The target is a MaoC family dehydratase from Pararhodobacter zhoushanensis.

Target sequence: MILPNWEDAMILEDLKTRIGQELGVSRWHLLDQSRIDRFADVTEDWQDIHVDPVAAAQTAFGGTIAHGFLSLSMISVMLYDVWADLAIADMGTGVNYGCDRLRFLAPVRSGTRIRGRFVLADVVEKRPGQYLLHTDIRVEAEGSERPVLAARWLSLIYRKG

Starting minibinder sequence: GKEFEIIKRGEYEFIVTPDGKYRFRITPELMLVAKNVDDPKLVAKFYEDYKKYLSKAQVIQMLRVVKERFF

Predicted structure:
Amino acid sequence: MILPNWEDAMILEDLKTRIGQELGVSRWHLLDQSRIDRFADVTEDWQDIHVDPVAAAQTAFGGTIAHGFLSLSMISVMLYDVWADLAIADMGTGVNYGCDRLRFLAPVRSGTRIRGRFVLADVVEKRPGQYLLHTDIRVEAEGSERPVLAARWLSLIYRKG
Amino acid sequence: GKEFEIIKRGEYEFIVTPDGKYRFRITPELMLVAKNVDDPKLVAKFYEDYKKYLSKAQVIQMLRVVKERFF
Repeated sequence: MILPNWEDAMILEDLKTRIGQELGVSRWHLLDQSRIDRFADVTEDWQDIHVDPVAAAQTAFGGTIAHGFLSLSMISVMLYDVWADLAIADMGTGVNYGCDRLRFLAPVRSGTRIRGRFVLADVVEKRPGQYLLHTDIRVEAEGSERPVLAARWLSLIYRKG
Repeated sequence: GKEFEIIKRGEYEFIVTPDGKYRFRITPELMLVAKNVDDPKLVAKFYEDYKKYLSKAQVIQMLRVVKERFF
């Protein structure tokens, strides 16, 4: 028996049957001091708690921590991991549309690996070929039981062709 | 081969380790210790905050770079 086609491939419309389900978990991403320093330079946020380990050690954090917005910014690459695994056949261009109820729940120490866990909360086809996806995102830190960031992420996805 | 490097970012000046892994803000205290880098008791006290990142020889090297730049 030969099955040379993709008839079992998921399409965007199929996501509606997955509402309430976990879509996936990204790979781990390392937030080392070098990445934090580069983010500081790009955003001009040079607070000692991010960029000076001696000064940061004297704070309640005990060492340098990543910017909350660095962790937030990593969500895009984390979501790409999830899309790659799902292999949605008619998924075209996606853009970040916004987020709701963003909370920075815990600091992320320099040298910590983080990953994103995504649960599909809603899928709305706003107009033909334009899907607004709501995902509940929890960013996890390696070695921690509680998430470091939570939000409702909004992605606007255009269907191919 | 690599040396400590002083960089400027906005209104802040930092000294960067030769491997590029860490930067430390050049504070009034660091300036004071650098000016007095030949005082072994002052340097030993100052070193305690840096020993997780730098050897004592490296702290002295760092202080000498700061001294040369600013004094």

All structures and changes in binding described here are computed predictions, not measurements.

## Phe4 to Val

The first variant changes binder Phe4 to Val, at a loop position that has no lasting contact with the target. The result is a predicted gain over the starting design. Val4 makes no stable contact either, so the interface does not explain the improvement. The mutation is kept, and this variant becomes the best design so far.

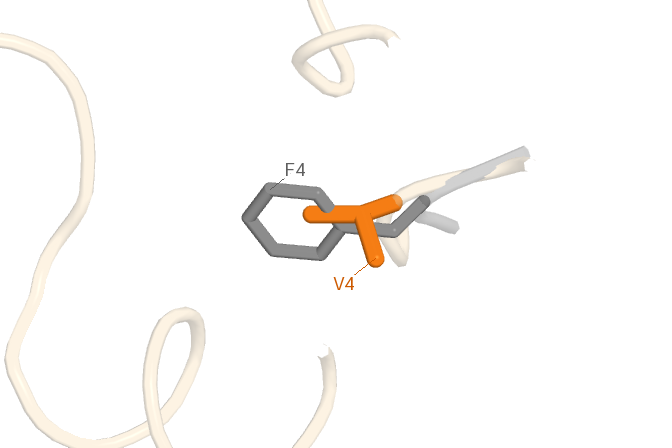
Binder Phe4 to Val, with the old side chain gray and the new one orange; target residues, blue in close-ups, are too distant to appear here. In every panel, a dashed line is a polar contact in that particular model; the discussion ignores those that don't recur across predictions.

## Phe14 to Tyr and Tyr50 to His

This variant combines Phe14 to Tyr, on the binder's second strand, with Tyr50 to His, on its second helix. Phe14 rests against target Trp46 and Val51, and Tyr50 against target Val54. The pair underperforms in silico and is dropped.

Tyr14 keeps Val51 but loses Trp46, His50 still meets Val54, and binder Arg23 picks up a contact with Val51. More polar side chains may suit these hydrophobic partners less well, though neither mutation can be blamed alone.

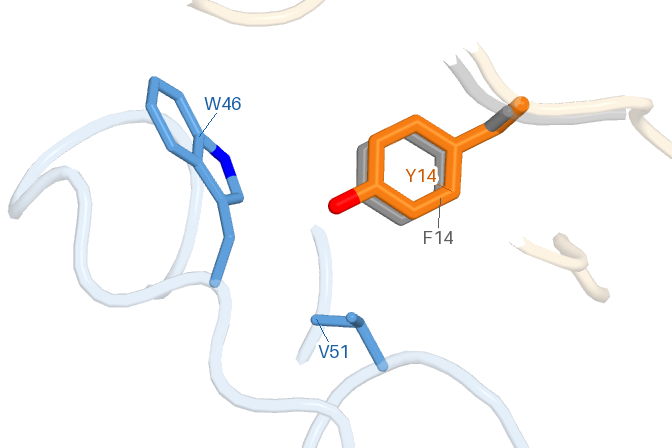
Binder Phe14 to Tyr, beside target Trp46 and Val51.

## Arg9 to Trp

Binder Arg9, on the first strand, forms a salt bridge with target Asp41 and lies against target Trp46. Changing Arg9 to Trp brings a large predicted loss. The variant cannot be placed reliably on the target, so its contacts are unknown. Arginine can pair with a carboxylate while resting on an aromatic ring, and tryptophan probably fails because it lacks the charge. Arg9 stays.

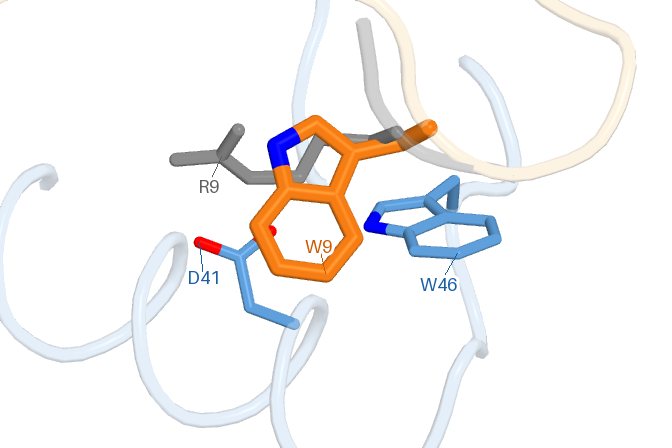
Binder Arg9 to Trp, with target Asp41 and Trp46.

## Arg23 to Tyr and Phe24 to Thr

Two neighbors on the binder's third strand change together, Arg23 to Tyr and Phe24 to Thr. Arg23 lies against target Asp37 and forms salt bridges with it and Asp41, while Phe24 covers target Pro53 and Val54. In silico, the variant falls far behind the best design so far and is discarded.

No dependable bound arrangement emerges. Removing a positive charge and a broad hydrophobic ring could each be costly, but their effects cannot be separated here.

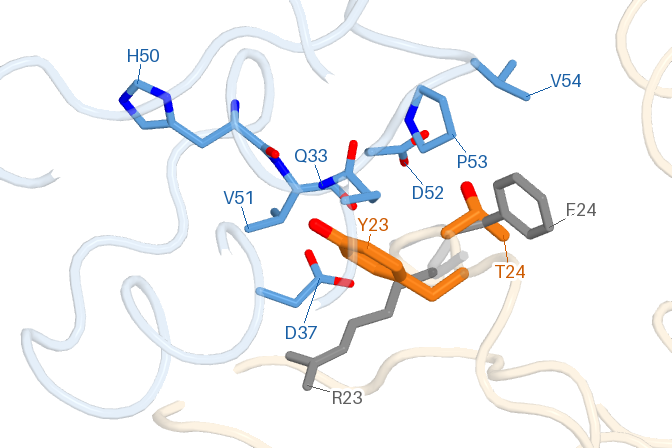
Binder Arg23 to Tyr and Phe24 to Thr, overlaid on the earlier design's pose, near target residues including Asp37, Pro53 and Val54.

## Tyr53 to Pro

From a loop, binder Tyr53 leans on target Pro53 and Val54. Mutating Tyr53 to Pro causes a large predicted loss and leaves the binder's position uncertain. Proline has much less reach than tyrosine and also restricts the backbone, so it may uncover the hydrophobic patch, distort the loop, or both. The tyrosine is retained.

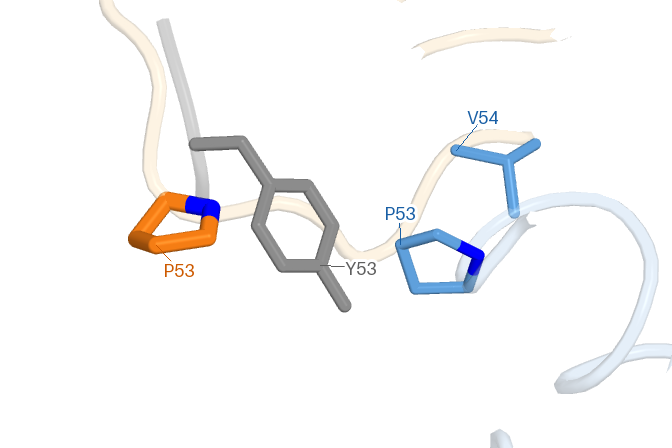
Binder Tyr53 to Pro, superimposed on the earlier design's pose, with target Pro53 and Val54.

## Gly10 to Met

The mutation Gly10 to Met adds a side chain to a binder loop that only grazes target Trp46. This variant underperforms by a wide margin in silico and is set aside. With no trustworthy complex to inspect, the cause is unclear. The loop may need backbone angles that favor glycine, or there may be too little room for methionine.

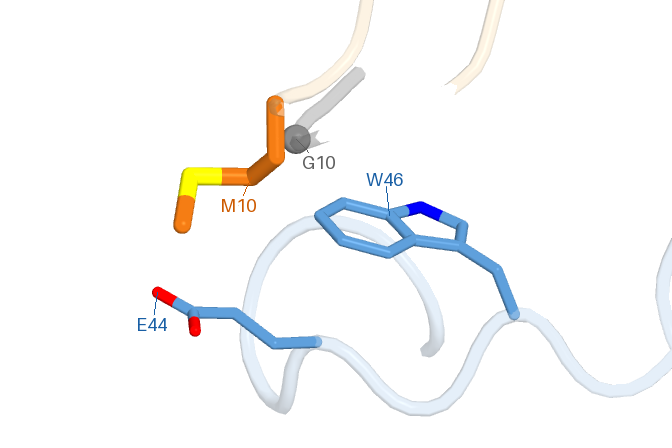
Binder Gly10 to Met, near target Glu44 and Trp46.

## Arg9 to His

Changing binder Arg9 to His puts a small polar ring in place of the side chain that pairs with target Asp41 and rests on target Trp46. The predicted loss is large, and the mutation is rejected. No convincing binding mode is found. Histidine is shorter and mostly uncharged at neutral pH, so, like tryptophan, it probably cannot sustain the salt bridge.

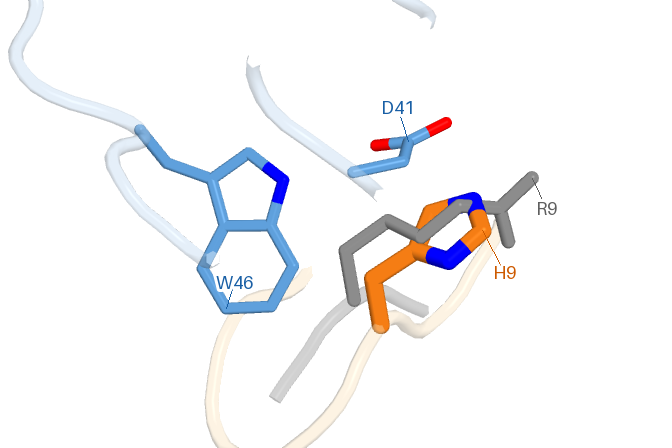
Binder Arg9 to His, alongside target Asp41 and Trp46.

## Phe14 to Trp

Here binder Phe14 to Trp enlarges the ring that sits against target Trp46 and Val51. The outcome is a predicted loss, so Phe14 remains.

Trp14 still touches both partners, but binder Tyr12 comes away from target Trp46, and binder Arg25 loses its hydrogen bond to the Trp46 backbone. The bulkier ring seems to keep its own contacts at its neighbors' expense.

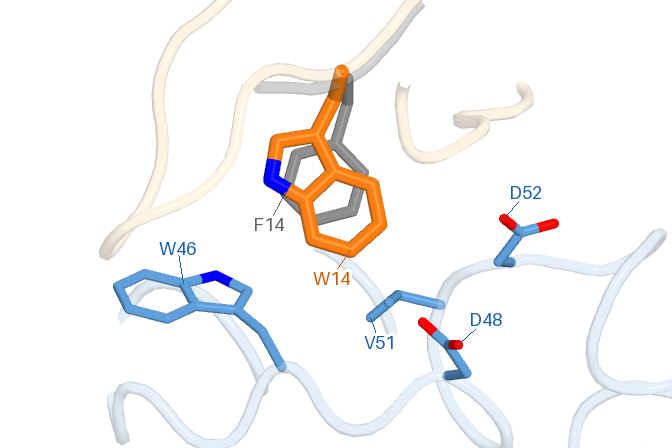
Binder Phe14 to Trp, among target Trp46, Asp48, Val51 and Asp52.

## Lys21 to Thr

Binder Lys21 sits in a loop and only brushes target Gln33 and Asp37. With Lys21 to Thr, the design underperforms heavily in silico and has no well-defined placement on the target. Such faint contacts do not account for so large an effect, although the lysine's charge may attract the acidic surface from a distance. The lysine is kept.

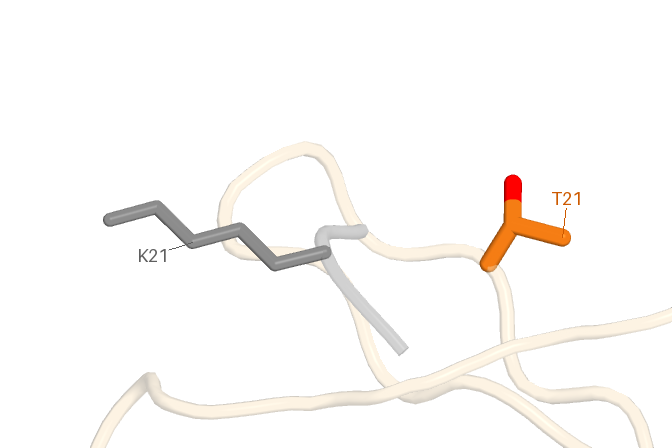
Binder Lys21 to Thr, overlaid on the earlier design's pose, with no target residue near enough to draw.

## Tyr50 to Pro

This variant changes Tyr50 to Pro in the binder's second helix, where the tyrosine contacts target Val54. A large predicted loss follows, and the mutation is dropped. The modelled complex is too uncertain to interpret. Proline lacks the backbone amide hydrogen used in helical hydrogen bonds, so it may disturb the helix as well as remove the ring from Val54.

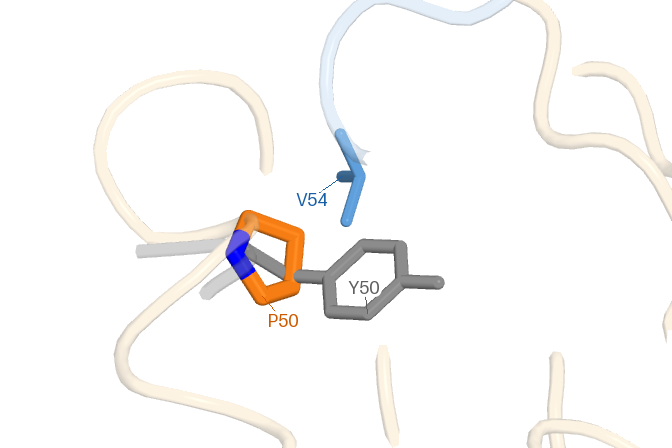
Binder Tyr50 to Pro, next to target Val54.

## Tyr12 to Asn

On the binder's second strand, Tyr12 lies against target Trp46. The Tyr12 to Asn variant outperforms the best design so far in silico and replaces it, carrying Asn12 forward along with Val4.

Asn12 makes only glancing contact with Trp46, so no new interaction explains the gain. A smaller residue might relieve crowding around that tryptophan, which binder Arg9 and Phe14 also touch. A contact seen in a model is not necessarily one the design needs.

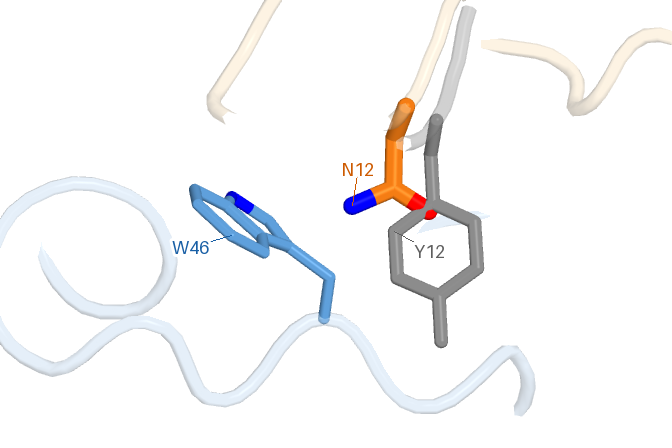
Binder Tyr12 to Asn, beside target Trp46.

## Phe24 to Tyr

Mutating binder Phe24 to Tyr adds a hydroxyl to the ring that covers target Pro53 and Val54. The variant suffers a large predicted loss and yields no reliable complex. The ring may occupy a snug site where a hydroxyl either clashes or is buried without a hydrogen-bond partner. Phe24 stays in the design.

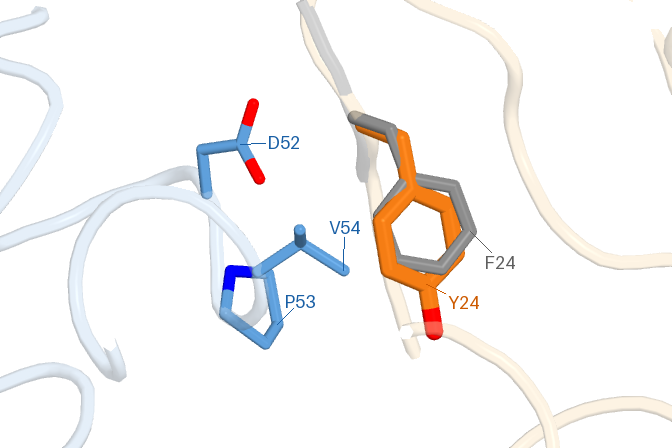
Binder Phe24 to Tyr, with target Asp52, Pro53 and Val54.

## Arg23 to His and Asp49 to Ile

This variant pairs binder Arg23 to His with Asp49 to Ile. Arg23 forms salt bridges with target Asp37 and Asp41, whereas Asp49, on the second helix, just skims target Val54 and Gln58. Together the mutations underperform severely in silico, and neither is kept.

How this binder would sit is unresolved. Loss of the arginine's charge is a plausible cause, shared with the earlier Tyr23 variant, but each of the two includes a second mutation.

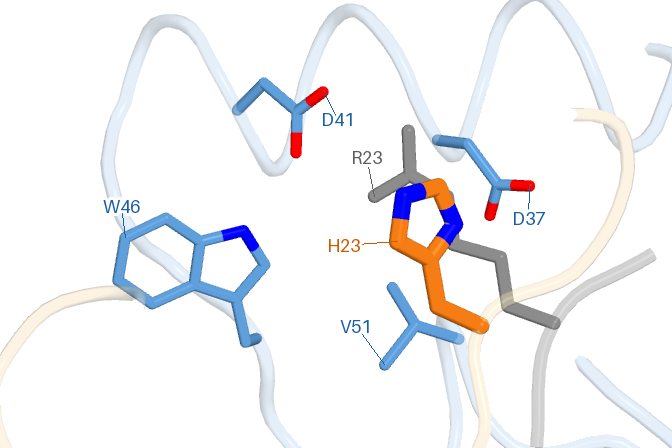
Binder Arg23 to His, amid target Asp37, Asp41, Trp46 and Val51.

## Arg25 to Lys

Binder Arg25, on the third strand, lies against target Asp48 and forms a salt bridge with it. It also hydrogen-bonds to the backbone of target Trp46 and makes a backbone hydrogen bond with target Asp52. Changing Arg25 to Lys gives a large predicted loss, so the arginine is retained.

Lys25 preserves all these interactions, although binder Tyr53 slips off target Val54. The contacts explain the size of the loss poorly. Arginine's flat, branched end may hold the local geometry more precisely than lysine's amine can.

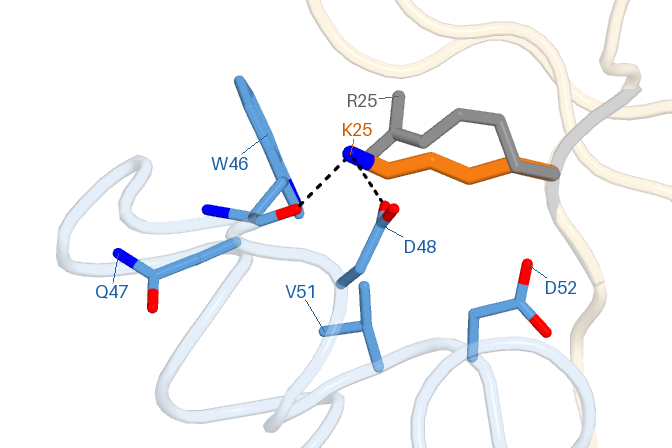
Binder Arg25 to Lys, with target residues including Trp46, Asp48 and Asp52.

## Tyr53 to Met

The mutation Tyr53 to Met swaps the binder ring lying on target Pro53 and Val54 for a flexible hydrophobic chain. In silico it greatly underperforms the best design so far and is not adopted.

Met53 reaches Pro53 but not Val54. Elsewhere, binder Tyr22 leaves target Gln33, and binder Arg25 loses its packing against target Asp48 and its backbone hydrogen bond with target Asp52. Together with the proline result, this suggests that the broad ring helps seat the binder as a whole.

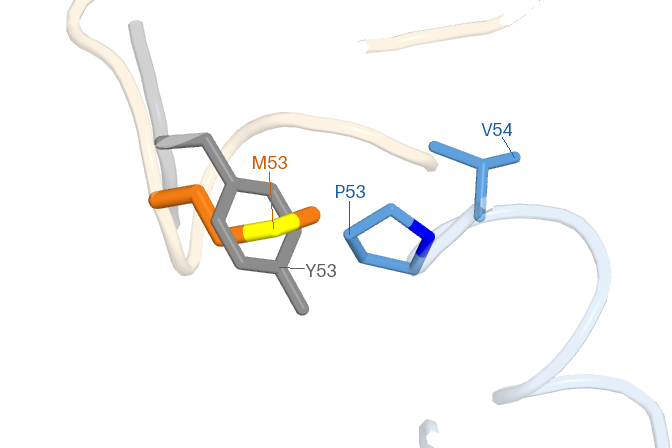
Binder Tyr53 to Met, beside target Pro53 and Val54.

## Arg9 to Tyr

With Arg9 to Tyr, the binder offers a ring and a hydroxyl where arginine touches target Trp46 and forms a salt bridge with target Asp41. The predicted loss is again large, with no credible docked structure, and Arg9 stays. Tryptophan, histidine and tyrosine all fail here, which suggests that a ring cannot replace a long, flexible side chain with a positive charge.

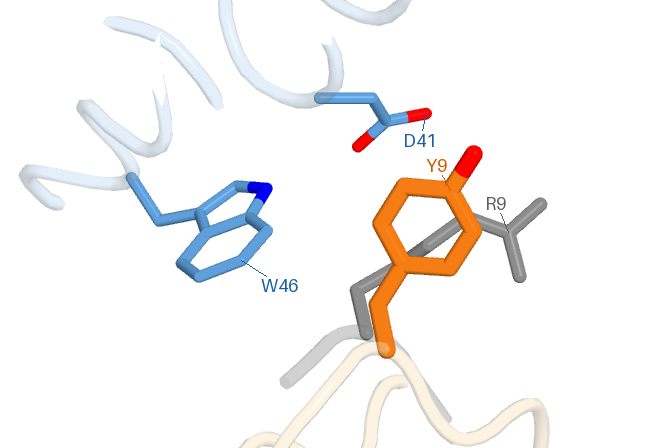
Binder Arg9 to Tyr, near target Asp41 and Trp46.

## Arg25 to Ala and Asp49 to Glu

Binder Arg25 to Ala shortens the residue that engages target Trp46, Asp48 and Asp52, while Asp49 to Glu lengthens one that scarcely reaches target Val54 and Gln58. The combination produces a large predicted loss and is discarded.

Its binding geometry cannot be determined. Alanine can make neither the salt bridge nor a side-chain hydrogen bond, a likely cause given that even lysine falls short here. A contribution from Glu49 cannot be excluded.

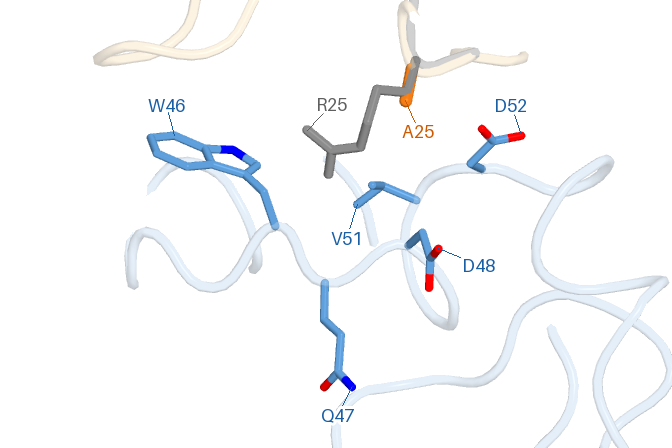
Binder Arg25 to Ala, near target residues including Trp46, Asp48 and Asp52.

## Thr27 to Arg and Leu30 to Ile

This variant changes Thr27 to Arg in a binder loop and Leu30 to Ile in its first helix. Neither original residue touches the target consistently. The pair gives a predicted gain, and both mutations are kept.

Arg27 forms salt bridges with target Asp48 and Asp52, while Ile30 has no lasting target contact. Binder Arg25 stops packing against Asp48 but keeps its salt bridge. The added charge pairing is the likeliest reason for the gain, though no variant separates it from an effect of Ile30.

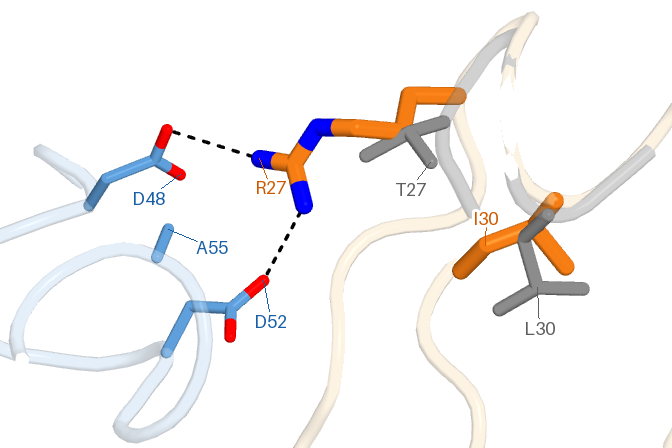
Binder Thr27 to Arg and Leu30 to Ile, with target Asp48, Asp52 and Ala55.

## The resulting design

The best design overall carries Phe4 to Val, Tyr12 to Asn, Thr27 to Arg and Leu30 to Ile. It far outperforms the starting design in silico, and its interface is predicted with confidence.

Final sequence: GKEVEIIKRGENEFIVTPDGKYRFRIRPEIMLVAKNVDDPKLVAKFYEDYKKYLSKAQVIQMLRVVKERFF

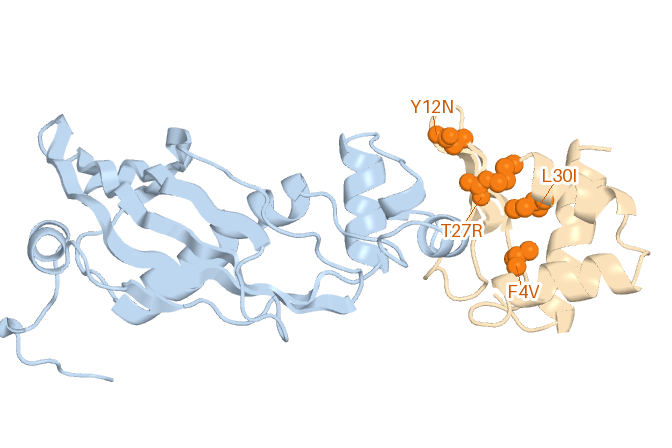
The whole final complex, with the target pale blue, the binder pale orange and the side chains that differ from the start as orange spheres.

## What this target wants from a binder

The predictions favor arginines facing the target's aspartates: binder Arg9 at Asp41, Arg23 at Asp37 and Asp41, Arg25 at Asp48, and Arg27 at Asp48 and Asp52. The evidence is clearest for Arg9 and Arg25, which are each mutated alone. Positions 23 and 27 change only alongside other mutations.

For the target's hydrophobic residues, the predictions favor well-fitting aromatic rings: binder Phe14 on Trp46 and Val51, binder Phe24 and Tyr53 on Pro53 and Val54, and binder Tyr50 on Val54. Binder position 12 does better with a small polar asparagine than with tyrosine, and position 4 prefers valine to phenylalanine for no evident interface reason.

On the binder, the predictions argue against rings at position 9, proline at 50 or 53, methionine at 10 or 53, and threonine at 21. They also disfavor seemingly conservative mutations at the main contacts, namely Phe14 to Trp, Phe24 to Tyr and Arg25 to Lys, so side-chain shape appears to matter here as well as chemical class.